# Shaping a minibinder for a Solanaceae ubiquitin-protein ligase

Our target is a ubiquitin-protein ligase from Solanaceae, or possibly one domain of it: MEVSTRKPKISSTSTGIDRISSLPDDVLHNILSYLFIFYVVQLSMLSKRWRYVWTTMPYLHFDIDQFYPQRYCDFVIAGRFKDFINWVLISQGDFNKLVQFLLCFDNLFDESTILRWINHVTTRRNVQELVLKFRLGKPFELPYCLVTYRCKF

We start from this 91-residue minibinder: MSVKELLEEEAKELKEELKAKGYDVTKVSSLDVELEDGIISRLRIIEANGKSYVLARFLDKNGKPLPVRIFIDGDGEVWLWFNIEKYRELQ

Predicted structure:
Amino acid sequence: MEVSTRKPKISSTSTGIDRISSLPDDVLHNILSYLFIFYVVQLSMLSKRWRYVWTTMPYLHFDIDQFYPQRYCDFVIAGRFKDFINWVLISQGDFNKLVQFLLCFDNLFDESTILRWINHVTTRRNVQELVLKFRLGKPFELPYCLVTYRCKF
Amino acid sequence: MSVKELLEEEAKELKEELKAKGYDVTKVSSLDVELEDGIISRLRIIEANGKSYVLARFLDKNGKPLPVRIFIDGDGEVWLWFNIEKYRELQ
Repeated sequence: MEVSTRKPKISSTSTGIDRISSLPDDVLHNILSYLFIFYVVQLSMLSKRWRYVWTTMPYLHFDIDQFYPQRYCDFVIAGRFKDFINWVLISQGDFNKLVQFLLCFDNLFDESTILRWINHVTTRRNVQELVLKFRLGKPFELPYCLVTYRCKF
Repeated sequence: MSVKELLEEEAKELKEELKAKGYDVTKVSSLDVELEDGIISRLRIIEANGKSYVLARFLDKNGKPLPVRIFIDGDGEVWLWFNIEKYRELQ
């Protein structure tokens, strides 16, 4: 199978650069949904257009392995990842509904922190789809709660 | 066609798709496992490249699909998809 290597085109010609930034918001959001939100926020430093795109981004993808692509993750790195997630959620506010909240985390986060974020996006942001990725290796009641209808939303 | 036969056909299709992507698939199995509260976990178990993978879908006590999917890859990473909008519609 051939995996698409196509990224948003960045052309050295003046018309190519303008065409990417001139795409409609929904098209840009769909293209950017393949990126970890950290990189989308970094794009916001390039222009007001990209800054507006990030603050209205309805796909929030957080991946601890891509946040600090070092050989190890510890409590300091996990704390910074937690602070970043909180900062993004605060900075966007409650105005834009979310299409997807995706969180890839490890065993350094307690379940109450994960539940607090899930409760926020479900109740305040009316998220449509929740995606969680984690390592199997300790009891984590949330997946069982979701499957058995025991979580309150 | 029975539900068992449909599940076996879907497993066969999945096996062929994975082989086309270059996986060394040795076996694909399907089974239903009853959980607490009458929930049925419909599992597809894939053996490929010396590892086991599990795709789980869920049915409520009335046999209706739940908007939750779980995938466990060969390294023990768990992916969970929950369509909350669909869940609210089912309530």

Let's look at the site. The target offers a strand, Glu129 to Arg135, and a helical patch bearing Pro143, Tyr144, Leu146 and Val147. The binder's fifth strand pairs with that strand through backbone hydrogen bonds, while its second helix lies against Thr122, Gln128 and Tyr149. In what follows, residues numbered up to 91 are the binder's, and higher numbers are the target's.

Every structure here, like every gain, loss or lack of change, is a computational estimate rather than a measurement.

## Design 1

We begin with E77H, W79N and N83D, and get a large predicted loss. In the starting binder, Glu77 forms a salt bridge with target Arg135, Trp79 rests on Val131 and Lys133, and Asn83 grazes Glu129. The mutant cannot be placed reliably, so we can only suspect that it misses the bridge and the ring, or that Asp83 repels Glu129.

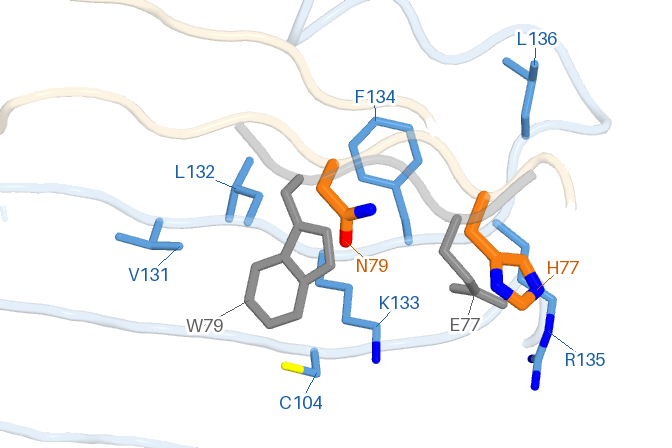
W79N and E77H laid onto the earlier pose near Val131, Lys133 and Arg135, with old side chains gray, new ones orange and target residues blue. The close-ups each come from a single predicted structure, whose polar contacts are dashed; only those that persist from model to model count as bonds in the text.

## Design 2

Again from the start, K21F, F58M, E77Y and Y87F are predicted to bind worse. Met58 and Phe87 keep their target partners, Val147 and Tyr149, and position 21 makes no lasting contact. Tyr77 lies against Arg135 without the salt bridge, and Trp79 leaves Val131. Either loss may contribute.

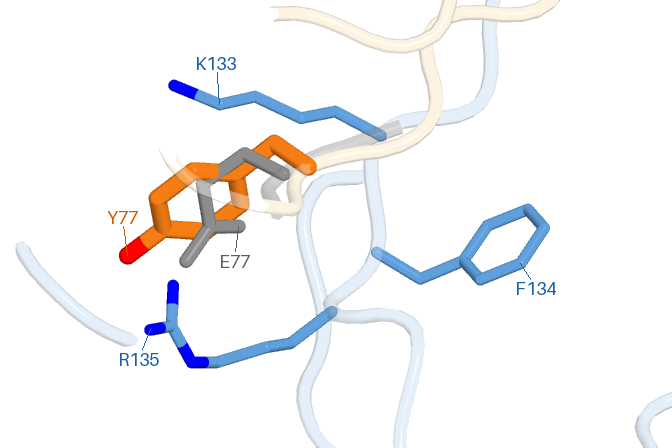
E77Y beside target Lys133 and Arg135.

## Design 3

E36P, L43F and F82I bring a predicted gain, and this becomes the current lead. The mutated positions don't readily explain it. Pro36 gives up a hydrogen bond to target Tyr144 and a salt bridge to Arg150, Phe43 has no stable partner, and Ile82 keeps Leu130 and Leu146 but loses Phe153.

Perhaps the smaller Ile82 lets the adjoining helix settle, since Ile84, Tyr87 and Leu90 all pick up packing there.

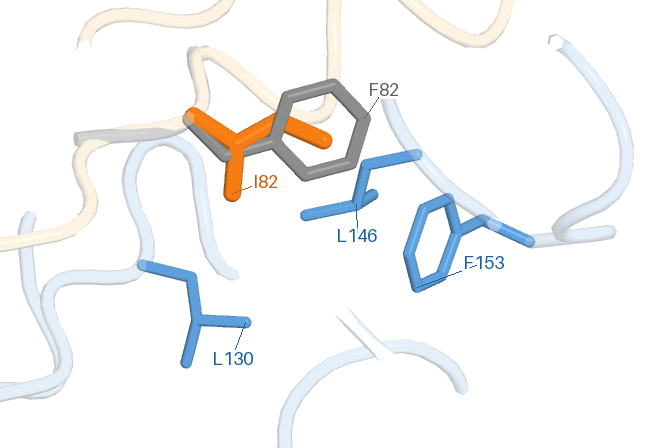
F82I among target Leu130, Leu146 and Phe153.

## Design 4

With E9K, V68I, L80M and Y87R added to that lead, predicted binding is far worse. Ile68 and Met80 actually gain hydrophobic contacts, and Lys9 is off the interface. But Tyr87 hydrogen-bonds to the backbone of target Leu146 and nestles among Leu146, Tyr149, Cys151 and Phe153, whereas arginine keeps only Tyr149. A flexible, charged chain probably suits this patch poorly.

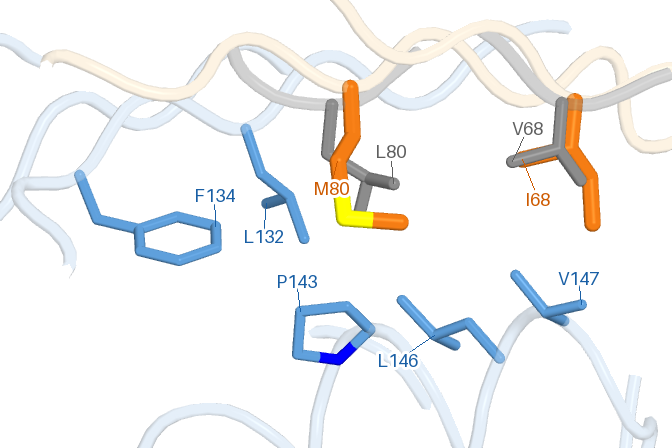
L80M and V68I near target Phe134, Pro143, Leu146 and Val147.

## Design 5

Next come L35I, W79D and E85Y, a large predicted loss. Asp79 gains a salt bridge to target Lys133 but abandons Val131, while Tyr85 trades the lead's Lys97 salt bridge for a hydrogen bond to the Asn126 backbone. The binder shifts, and Trp81 also leaves Val131. The new polar contacts apparently don't compensate.

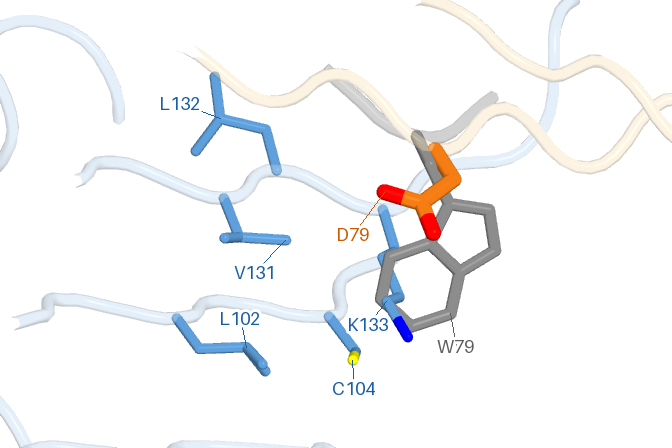
W79D beside target Val131 and Lys133.

## Design 6

L35A, R69L and L80E are predicted to bind far worse, and no dependable complex emerges. In the lead, Leu80 sits against target Leu132 and Leu146, while the other two positions contribute little contact. Burying a carboxylate between leucines is a likely problem.

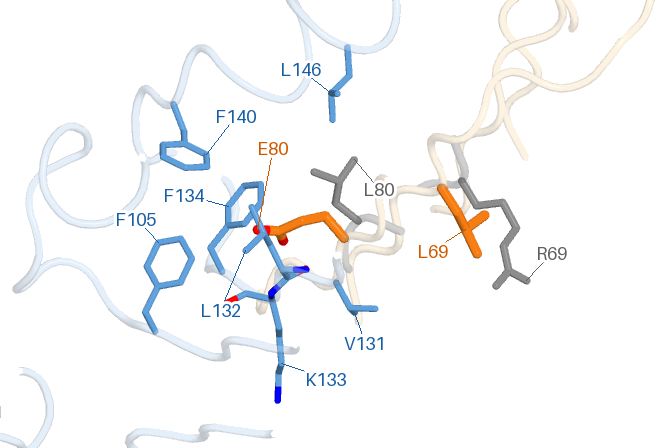
L80E and R69L overlaid on the earlier pose, near target Leu132, Phe134 and Leu146.

## Design 7

Now take I84M, Y87K, L90F and Q91E: the predicted loss is large. Met84 retains much of the isoleucine's packing, and Phe90 stays on target Tyr149. Lys87, like arginine earlier, holds only Tyr149, and Glu91 drops a hydrogen bond to the Cys151 backbone. Suspicion again falls on the missing ring at 87.

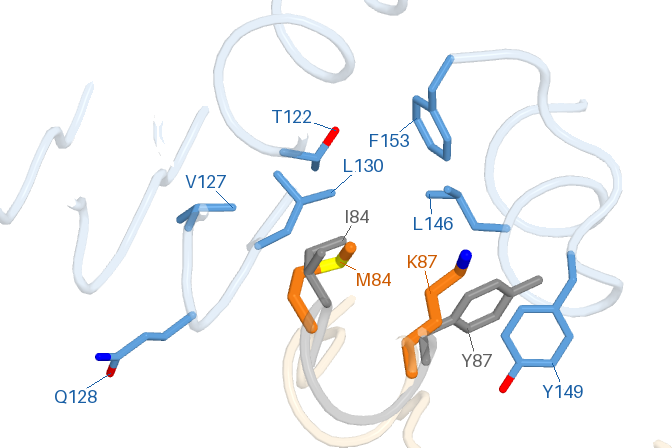
I84M and Y87K with target Thr122, Leu130, Tyr149 and Phe153.

## Design 8

Combining W81I, I82F and N83Q gives a predicted loss. Ile81 and Gln83 both engage target Glu129, and the restored Phe82 reaches Phe153 but no longer packs against Leu130. Nearby, Glu85 loses its bridge to Lys97. This fits a preference for isoleucine at 82, without isolating it.

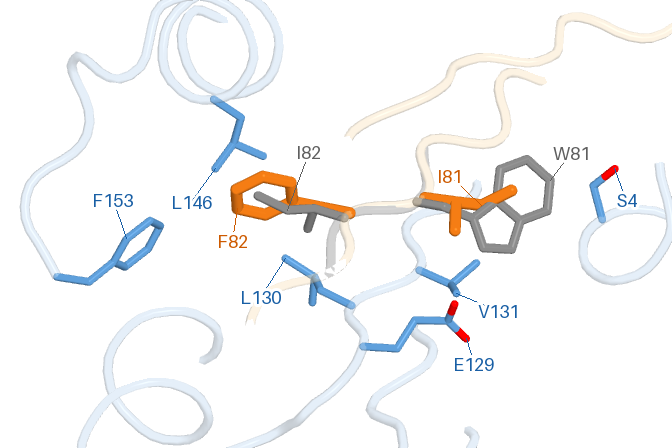
I82F and W81I near target Glu129, Leu130, Val131 and Phe153.

## Design 9

For L35E, E85L and Y87F, the prediction is far worse binding. Leu85 cannot form the salt bridge to target Lys97. Phe87 keeps Tyr149 and Phe153, but loses Cys151 and, lacking a hydroxyl, the bond to Leu146. Glu35 only brushes Tyr144. Several small costs may be adding up.

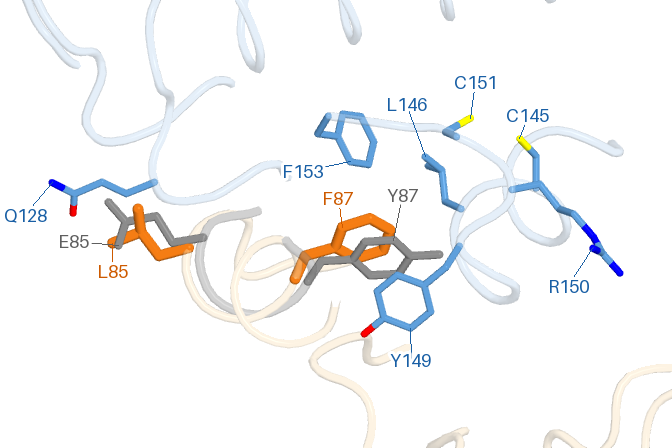
Y87F and E85L with target Gln128, Leu146, Tyr149 and Phe153.

## Design 10

L66M, E77R and R88E produce a large predicted loss, with no trustworthy pose to inspect. Two charges are reversed. Arg77 would face target Lys133 and Arg135, inviting repulsion, and Glu88 could not donate the hydrogen bond that arginine gives the Thr122 backbone.

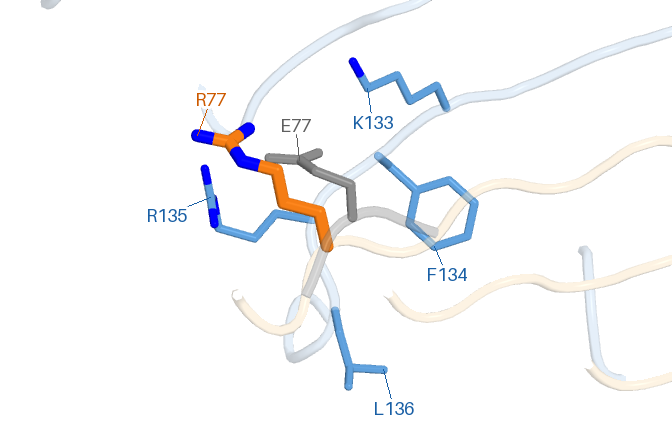
E77R placed on the earlier pose, beside target Lys133 and Arg135.

## Design 11

L31K, L35Y, E77N and Y87W are predicted to bind better, and we carry all four forward as the current lead. Tyr35 now leans on target Tyr144, where leucine hardly reached the target. Asn77 swaps the Arg135 salt bridge for a hydrogen bond, and Lys31 makes no lasting contact.

Trp87 gives up the bond to Leu146 but spans Val147, Tyr149 and Phe153. Added aromatic surface plausibly helps, though no single mutation can take the credit.

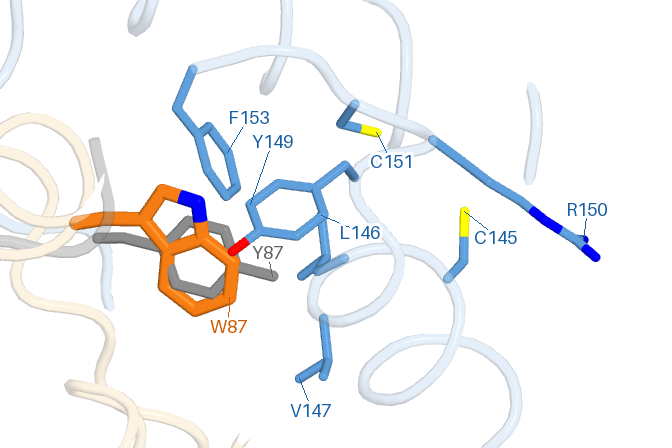
Y87W among target Val147, Tyr149 and Phe153.

## Design 12

W81R, I84M and E85K leave predicted binding about level, so the lead stands. Arg81 keeps target Val131 and adds a salt bridge to Glu129, while Lys85 loses the one to Lys97. Met84 holds Thr122 and Val127 but releases Leu130 and Phe153. These effects may cancel.

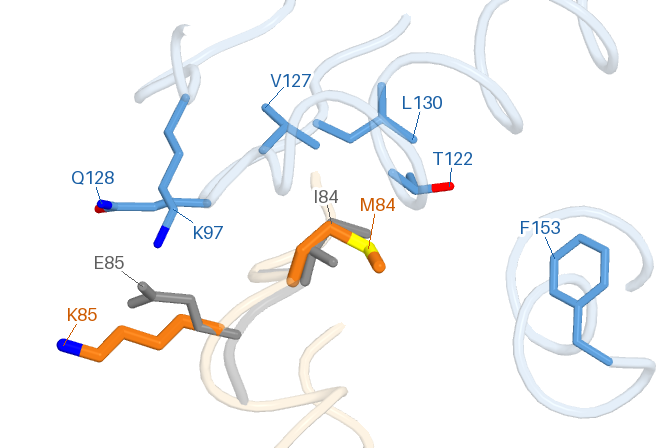
I84M and E85K near target Lys97, Thr122, Val127 and Gln128.

## Design 13

With Y35L, F43L, L80M and I84M, we see essentially no predicted change, and keep the lead. Leu35 lets go of target Tyr144, but Pro36 takes it up. Both methionines preserve their backbone bonds and find hydrophobic partners, suggesting that these positions tolerate another nonpolar shape.

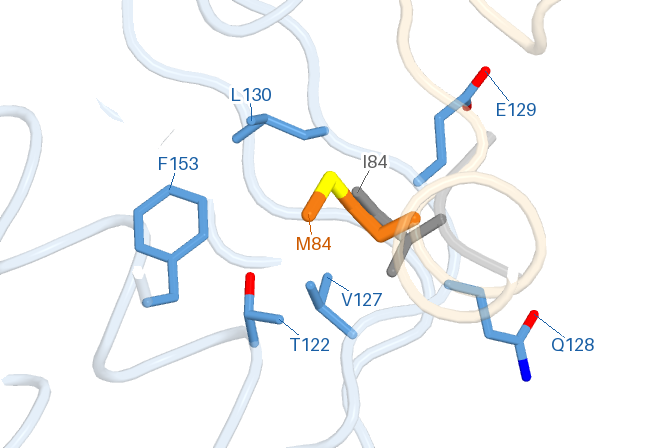
I84M beside target Thr122, Val127 and Leu130.

## Design 14

I39V, F58M, V78Q and I84K give a large predicted loss. Positions 39 and 58 both come off target Val147, and Gln78 loses Leu136. Lys84 hydrogen-bonds to Asn126 but forfeits all the isoleucine's packing. The binder moves, and Gly76 unpairs from Leu136, probably because several hydrophobic supports go at once.

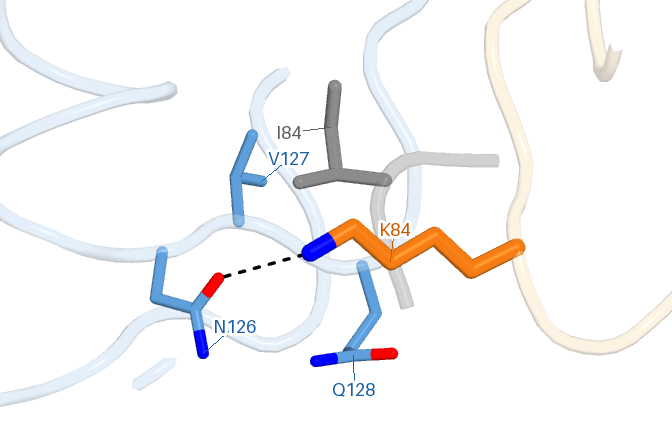
I84K near target Asn126, Val127 and Gln128, with the old binder laid onto the new pose.

## Design 15

The design carrying G76Q, W79E and I84Q is predicted to bind far worse. Gln76 adds packing against target Leu136, and Glu79 still meets Lys133. However, Gln84 loses Leu130 and Phe153, and Asn77 detaches from Lys133 and Arg135. Methionine at 84 shed those same partners in a neutral design, so polarity here, or removing Trp79, may matter more.

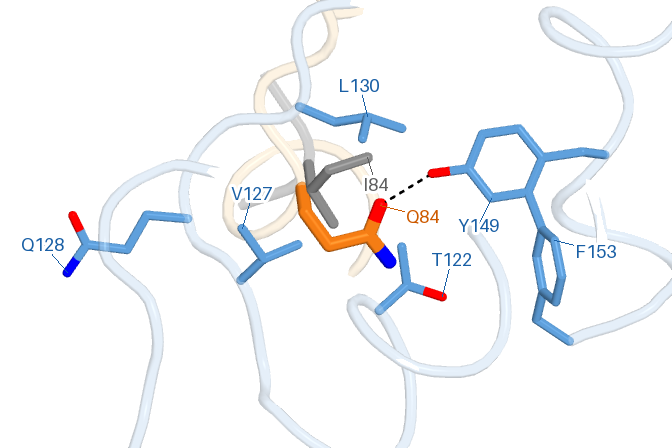
I84Q among target Thr122, Val127, Leu130 and Phe153.

## Design 16

V68L, I82W and W87V come out as a predicted loss. Leu68 remains peripheral, and Trp82 has the same partners as isoleucine. Val87 keeps target Tyr149 but loses Val147 and Phe153, so it may simply be too small.

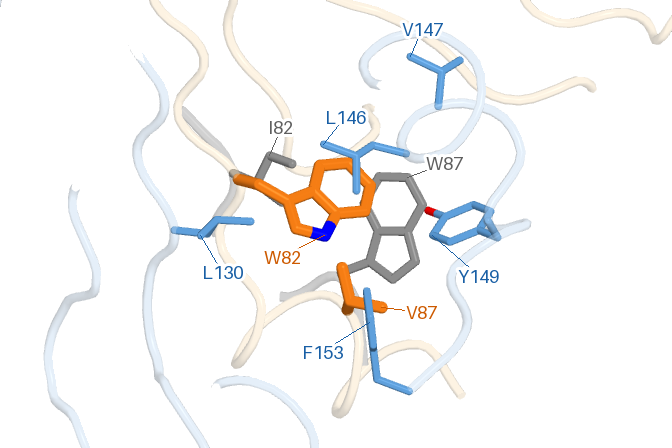
I82W and W87V with target Leu130, Leu146, Tyr149 and Phe153.

## Design 17

N77S, I82M, E85R and R88K are predicted to bind about as well as the lead, which we retain. Ser77 still hydrogen-bonds to target Arg135, and Lys88 to the Thr122 backbone. Met82 loses packing against Leu130, and Arg85 loses the Lys97 bridge, apparently at little net cost.

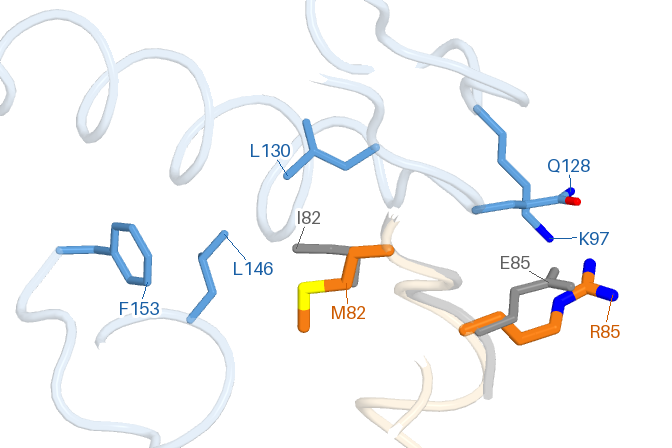
I82M and E85R near target Lys97, Gln128, Leu130 and Leu146.

## What the predictions favor

The best binder is design 11, a large predicted gain over the start. It combines E36P, L43F and F82I with L31K, L35Y, E77N and Y87W.

Here is its sequence: MSVKELLEEEAKELKEELKAKGYDVTKVSSKDVEYPDGIISRFRIIEANGKSYVLARFLDKNGKPLPVRIFIDGDGNVWLWINIEKWRELQ

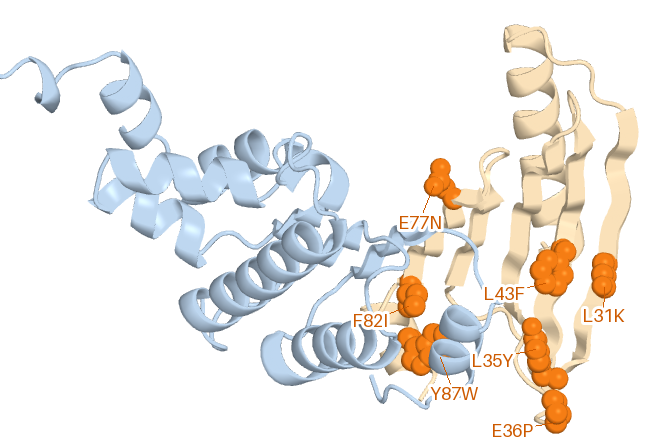
The final complex, with the target pale blue, the binder pale orange and side chains that differ from the start as orange spheres.

So what does this target want? Because the mutations come in groups, our answers are inferences. The predictions favor a binder strand paired along target Leu130 to Leu136, with hydrophobic side chains at 78, 80 and 82. Ile39 and Phe58 cover target Val147, and Tyr35 meets Tyr144. On the binder's helix, they favor isoleucine or methionine at 84, tryptophan or tyrosine at 87, and a positively charged hydrogen-bond donor at 88.

Salt bridges look more negotiable. Position 77 can meet target Arg135 with glutamate or a small polar side chain, and 85 tolerates either charge. The predictions argue against polar or charged residues at 78, 80 and 84, replacing Trp79 with a polar one, small or charged residues at 87, and reversing the charges at 77 and 88.